# Changing a minibinder against La-related protein 6

The target was the HTH La-type RNA-binding domain of human La-related protein 6.

Target sequence: KPPDEELIKKLVDQIEFYFSDENLEKDAFLLKHVRRNKLGYVSVKLLTSFKKVKHLTRDWRTTAHALKYSVVLELNEDHRKVRRTTPVPLFP

Starting binder: SREKKLEEELESLEAELFMARILDIVLRKKIQIFKKTIARMKKEGYSPEEVGQYENMLKKTMRDLIRNKKEIIRLMRRIRKVSKELKAVRAS

Every structure and effect on binding described here was predicted by computation, not measured.

Round 1. M19L changed a methionine in the binder's first helix that lay against target E5 and Y69. It was likely a wash for predicted binding, and the starting design remained the template. Leucine kept target Y69 and exchanged E5 for I8, apparently an even trade.

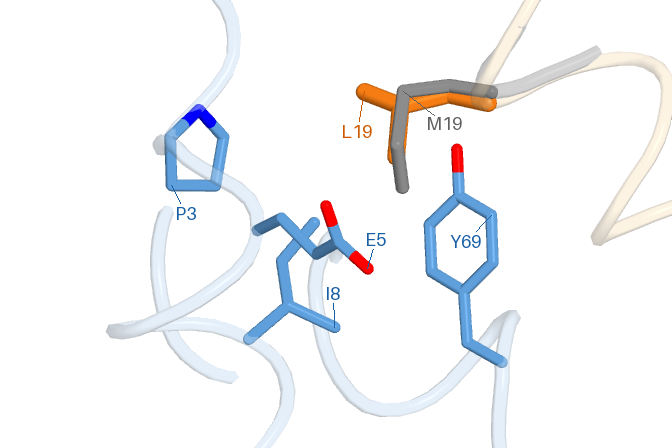
M19L near target P3, E5, I8 and Y69, with the old side chain gray, the new one orange and target residues blue. In every panel, a dashed line is a polar contact in that particular model; the text counts only contacts that most of the models share.

Round 2. Y54G removed a second-helix ring that only grazed target R84 through P87. Introduced into this binder, it was a predicted setback. Glycine made no lasting contact, and binder F34 lost target T85. The ring may have supported its neighbors, or glycine may have loosened the helix.

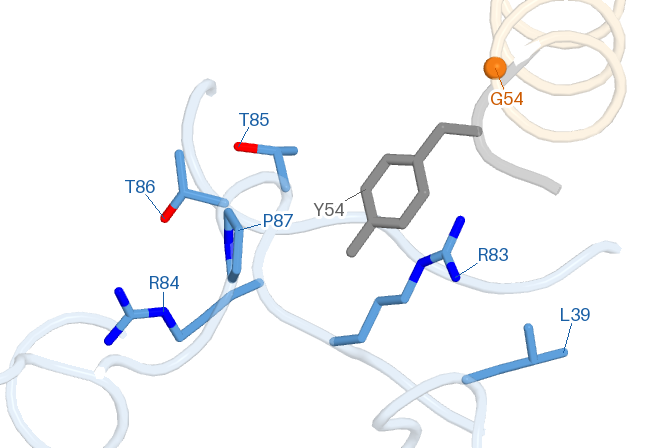
Y54G near target L39 and R83 through P87.

Round 3. V26S replaced a first-helix valine resting on target Y69 and V71. According to the model, it decreased binding. Serine hydrogen-bonded to the backbone of target Y69 but lost V71, suggesting that the bond did not repay the lost nonpolar contact.

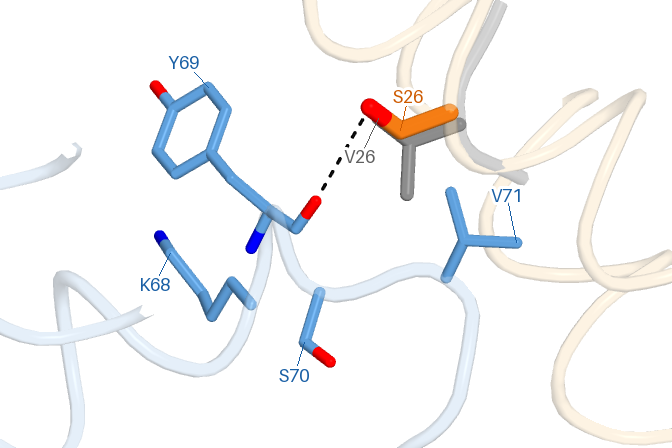
V26S beside target K68 through V71.

Round 4. Q53D altered a second-helix glutamine touching target L39. It was likely an improvement in predicted binding, and entered the template. Aspartate still met L39, while binder E49 gained a salt bridge with target K38. That neighboring pair may have helped, since position 53's own contacts did not explain the gain.

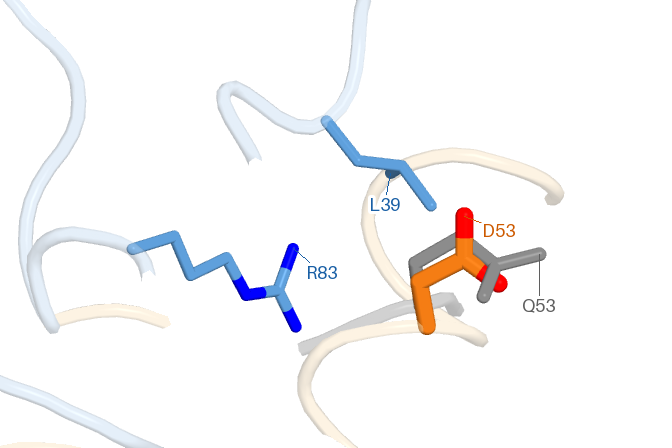
Q53D beside target L39 and R83.

Round 5. E11S and A15G changed two first-helix residues without stable target contacts. In this binder, the pair was predicted to be neutral and was not kept. S11 hydrogen-bonded to the backbone of target K1 and G15 brushed target P3, but binder I33 lost target V71, perhaps offsetting those additions.

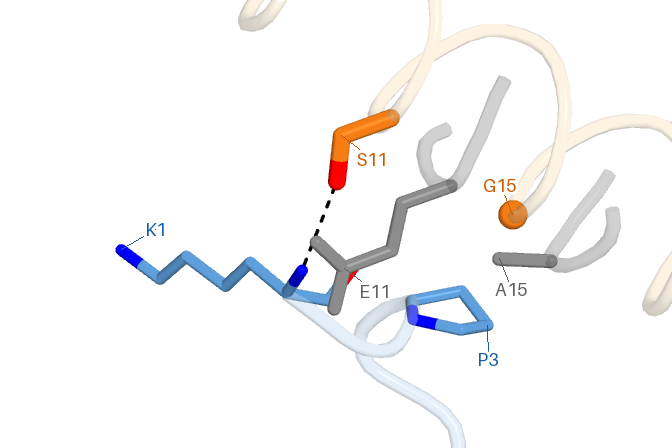
E11S and A15G near target K1 and P3.

Round 6. M19L was combined with F34Y in the first helix, where M19 touched target Y69 and F34 touched target T85. The model left binding essentially unaffected, and the template stood. L19 added target P3 and I8, and Y34 kept T85. Losses elsewhere, including binder E49's bridge to target K38, may have balanced this.

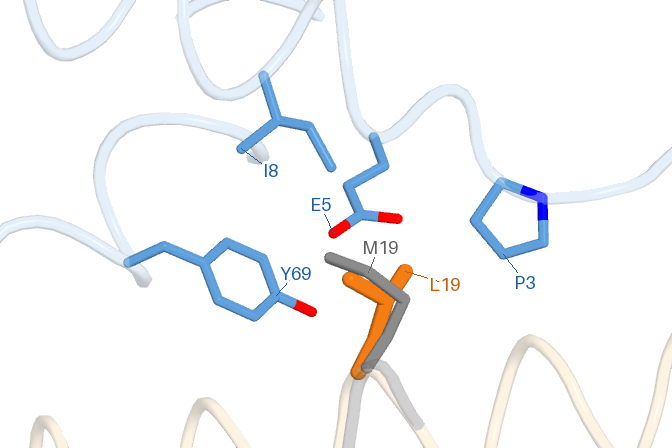
M19L among target P3, E5, I8 and Y69.

Round 7. F18Y changed a first-helix ring against target E5, and M57L a second-helix residue against target E74 and R83. The pair was likely a wash in predicted binding and was set aside. Both replacements kept those partners, as might be expected of conservative substitutions.

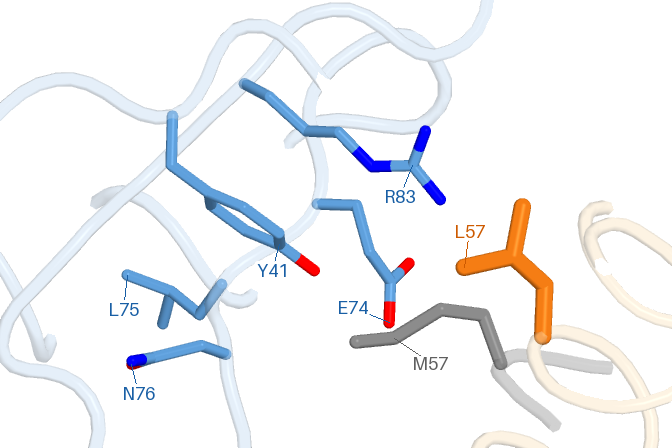
M57L near target Y41, E74 and R83.

Round 8. E16Y and F18R changed the first helix, where E16 had no lasting contact and F18 leaned on target E5. Introduced together, they improved predicted binding and joined the template. Y16 lay along target K1, P2 and P3 and hydrogen-bonded to K1's backbone, while R18 formed a salt bridge with target E5. Aromatic rings suit prolines and arginine complements glutamate, so either change could have contributed.

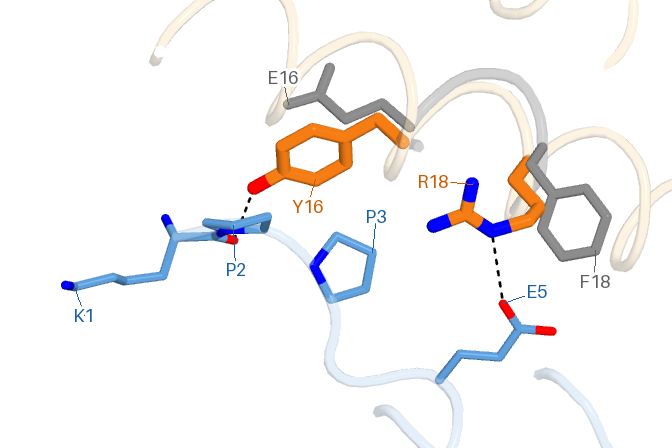
E16Y and F18R beside target K1, P2, P3 and E5.

Round 9. Y16D removed the ring lying along target K1 through P3, and L23M altered a first-helix contact with target Y69. According to the model, binding stayed about level, so neither was adopted. D16 lost hold of the target, while M23 added target K68 and binder I22 gained target E5 and Y69, possibly in compensation.

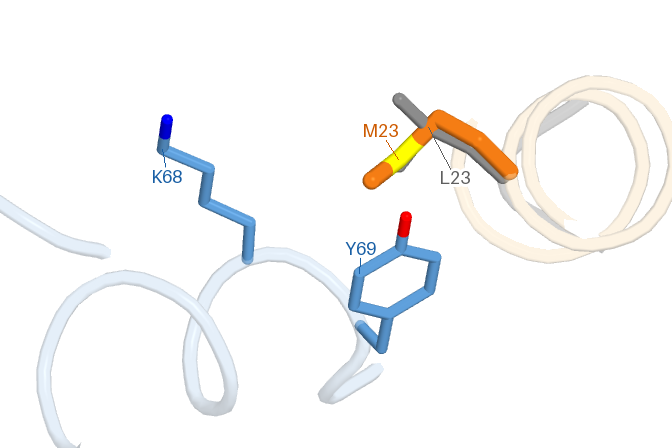
L23M beside target K68 and Y69.

Round 10. M19W enlarged a residue nestled among target P3, E5, I8 and Y69, while R78K changed a second-helix residue with no stable contact. The predictions made the pair a likely setback. W19 reached target P2 instead of P3, binder R18 lost its bridge to target E5, and K78 stayed unengaged. The bulky tryptophan may have disturbed its neighbors, though it was not tested alone.

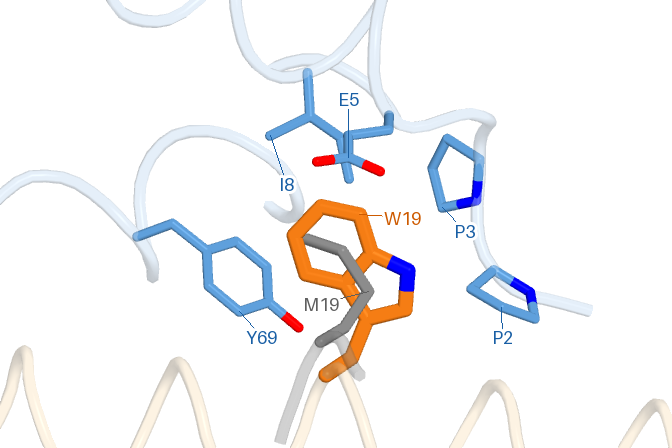
M19W among target P2, P3, E5, I8 and Y69.

Round 11. M19V shortened that same methionine, and F34R replaced the ring touching target T85. Placed in the template, they set predicted binding back. V19 lost target I8. R34 formed a salt bridge with target E74, but binder K30 and K60 both lost theirs, suggesting competition for a charge that already had partners.

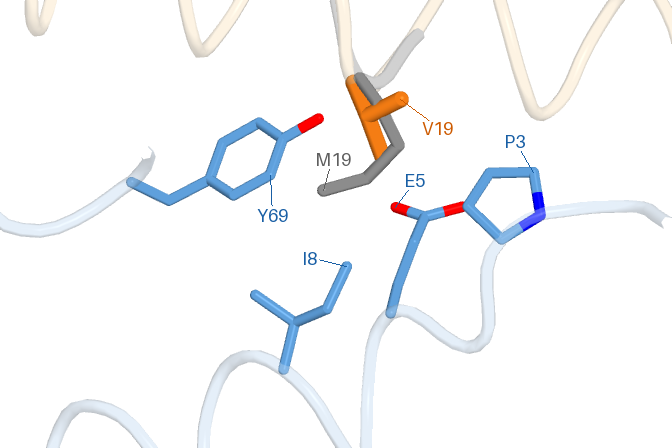
M19V near target P3, E5, I8 and Y69.

Round 12. S12E changed a first-helix serine skimming target P2, and D53R reversed a charge that in this template paired with target R83. The model showed binding largely unaffected, and the template was retained. E12 settled against P2, while R53 touched target L39 and K38 despite the latter's like charge. A negative charge at 53 therefore seemed dispensable.

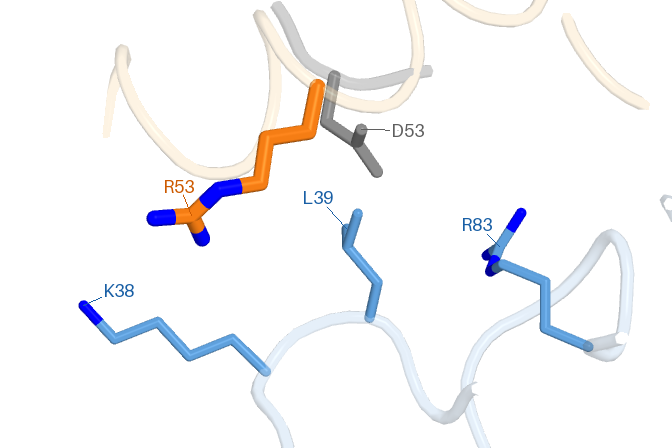
D53R near target K38, L39 and R83.

Round 13. A15V and Y16E changed an alanine touching target P3 and the tyrosine covering target K1 through P3. They were likely a wash for modelled binding and were not carried forward. Neither new residue held a contact, hinting that the tip of the target's chain contributed little.

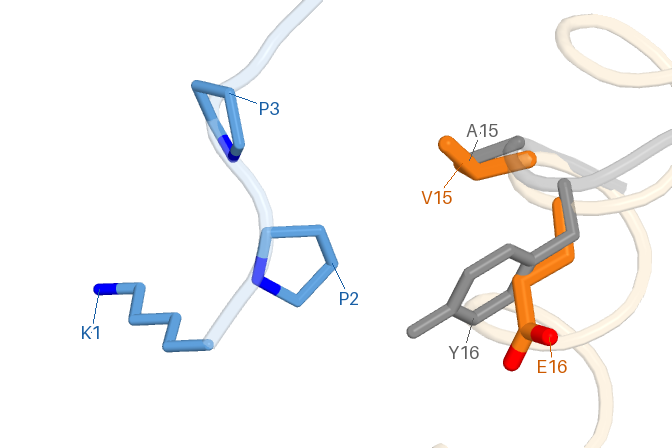
Y16E and A15V near target K1, P2 and P3.

Round 14. A15Y enlarged the alanine against target P3, and V26L the valine against target Y69 and V71. Introduced into this binder, they were a predicted setback. L26 kept both partners. Y15 hydrogen-bonded to the backbone of target P3, but binder Y16 lost target K1 and P3, perhaps through crowding. Either change could have been responsible for the decline.

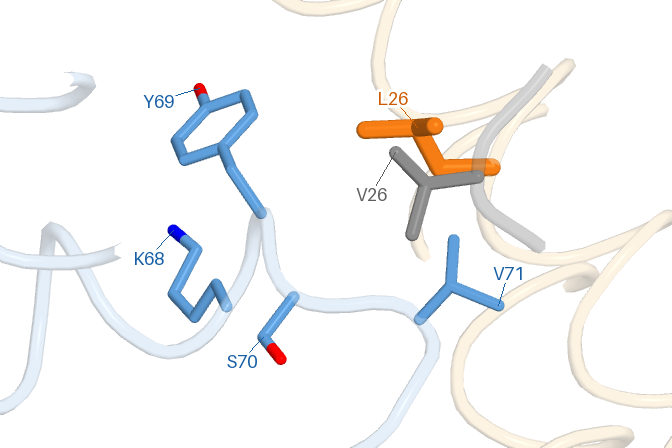
V26L beside target K68 through V71.

Round 15. F34L replaced the ring against target T85, and D53L the aspartate paired with target R83. According to the model, they increased binding, and both entered the template. L34 kept T85 and L53 met target L39. Binder K30 and M57 also reached T85, and binder Y54 reached target T86. Closer nonpolar packing was a plausible cause, but the two changes were not separated.

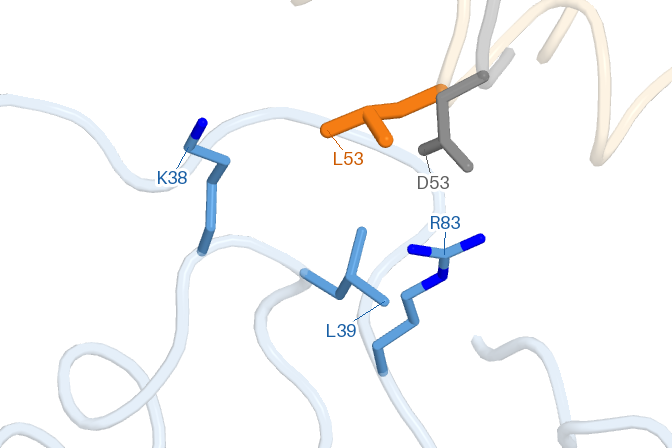
D53L near target K38, L39 and R83.

Round 16. M19L and L34Y changed the methionine against target P3, E5 and Y69 and the new leucine against target T85. Together they were likely a setback for predicted binding. L19 added target I8 and Y34 hydrogen-bonded to target E74, but binder K30 and I33 lost target T85 and V71, respectively. M19L alone had been neutral earlier, so the larger ring at 34 was the likelier cause.

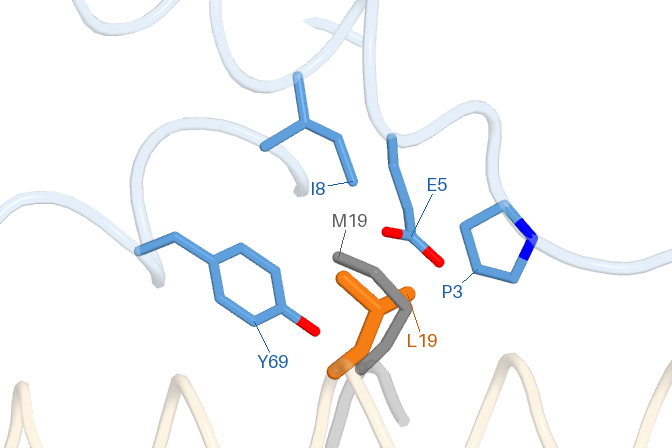
M19L among target P3, E5, I8 and Y69.

Round 17. A15G trimmed an alanine now touching target P2, and M19L again replaced the methionine against target P3, E5 and Y69. In this binder, they were neutral for computed binding and were left out. G15 only grazed P2, while L19 preserved methionine's partners, which probably made it an adequate substitute.

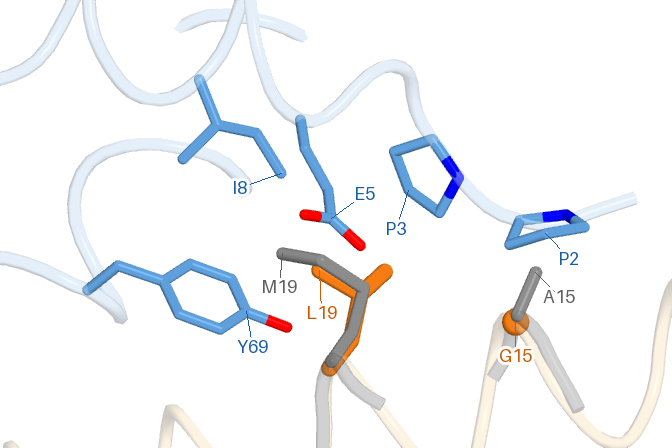
M19L and A15G near target P2, P3, E5, I8 and Y69.

Round 18. R18H replaced the arginine paired with target E5, and M57K the methionine lying across target E74, R83 and T85. According to the model, binding decreased sharply. H18 made a hydrogen bond to E5 in place of the salt bridge. K57 bridged to target E74 and bonded to L75's backbone but left R83 and T85, while binder K30 lost E74 and T85. Lost packing and renewed competition for E74 may have compounded the change at 18.

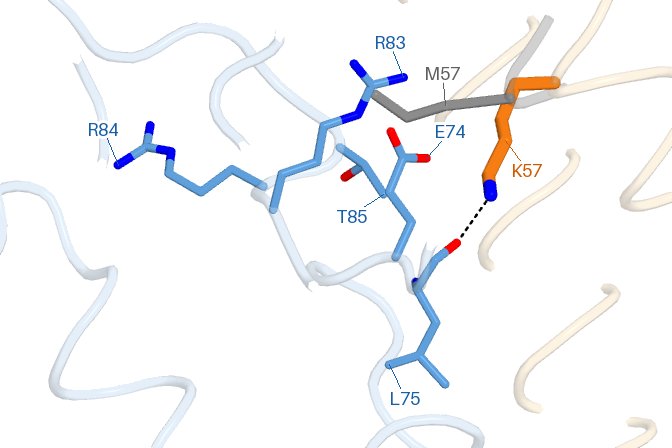
M57K near target E74, L75 and R83 through T85.

Round 19. R18Y changed the arginine bridging to target E5, and V26R the valine against target Y69 and V71. They were likely a wash in predicted binding, and the template stood. Y18 touched and hydrogen-bonded to E5. R26 kept both of valine's partners, presumably through the nonpolar stretch of its side chain.

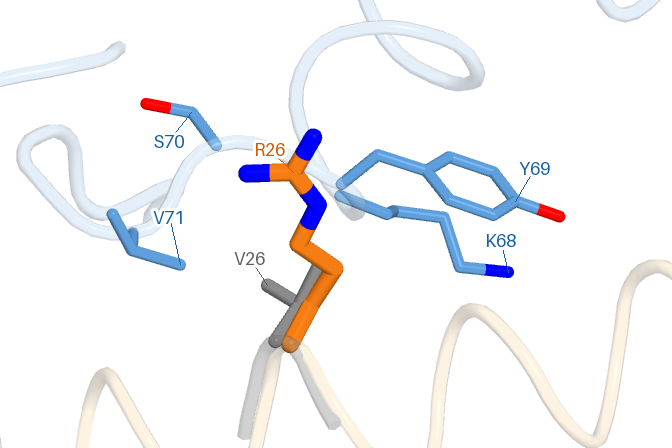
V26R beside target K68 through V71.

The best design was the template from round 15. It differed from the start by E16Y, F18R, F34L and Q53L, and was predicted to bind far better, with a confidently modelled interface.

Final binder: SREKKLEEELESLEAYLRMARILDIVLRKKIQILKKTIARMKKEGYSPEEVGLYENMLKKTMRDLIRNKKEIIRLMRRIRKVSKELKAVRAS

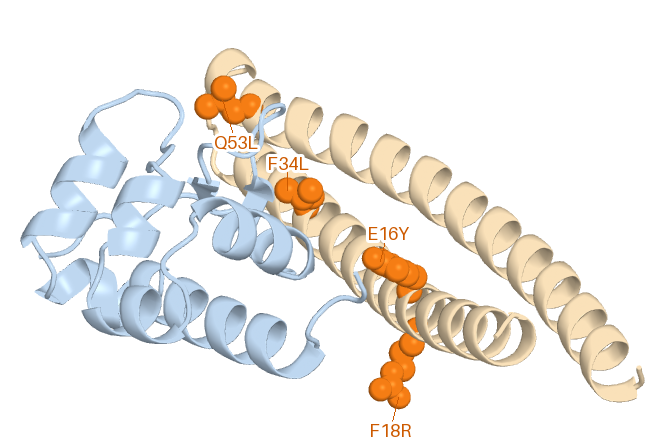
The final complex, with the target pale blue, the binder pale orange and the side chains of E16Y, F18R, F34L and Q53L as orange spheres.

Along the binder's first helix, the predictions favored methionine or leucine at 19 against target Y69, and a side chain at 26 with enough nonpolar surface to reach target Y69 and V71. Valine served there, and arginine was tolerated in one pairing. Y16 along the target's N-terminal prolines and R18 opposite target E5 were favored together, although each could be replaced in a paired change without clear loss.

Across the rest of the site, the predictions favored leucines at binder 34 and 53, as a pair, against target T85 and L39. They also favored keeping binder Y54's ring along target T85 through P87, an uncharged residue such as methionine at 57, and binder K30 and K60 as the partners of target E74.

They disfavored serine at binder 26 and glycine at 54. With less certainty, because the changes came in pairs, they also disfavored tryptophan or valine at 19, added bulk at 15 together with 26, tyrosine in place of leucine at 34, histidine at 18, and extra positive charge at 34 or 57. A new hydrogen bond or salt bridge often brought no predicted gain when existing contacts were lost with it.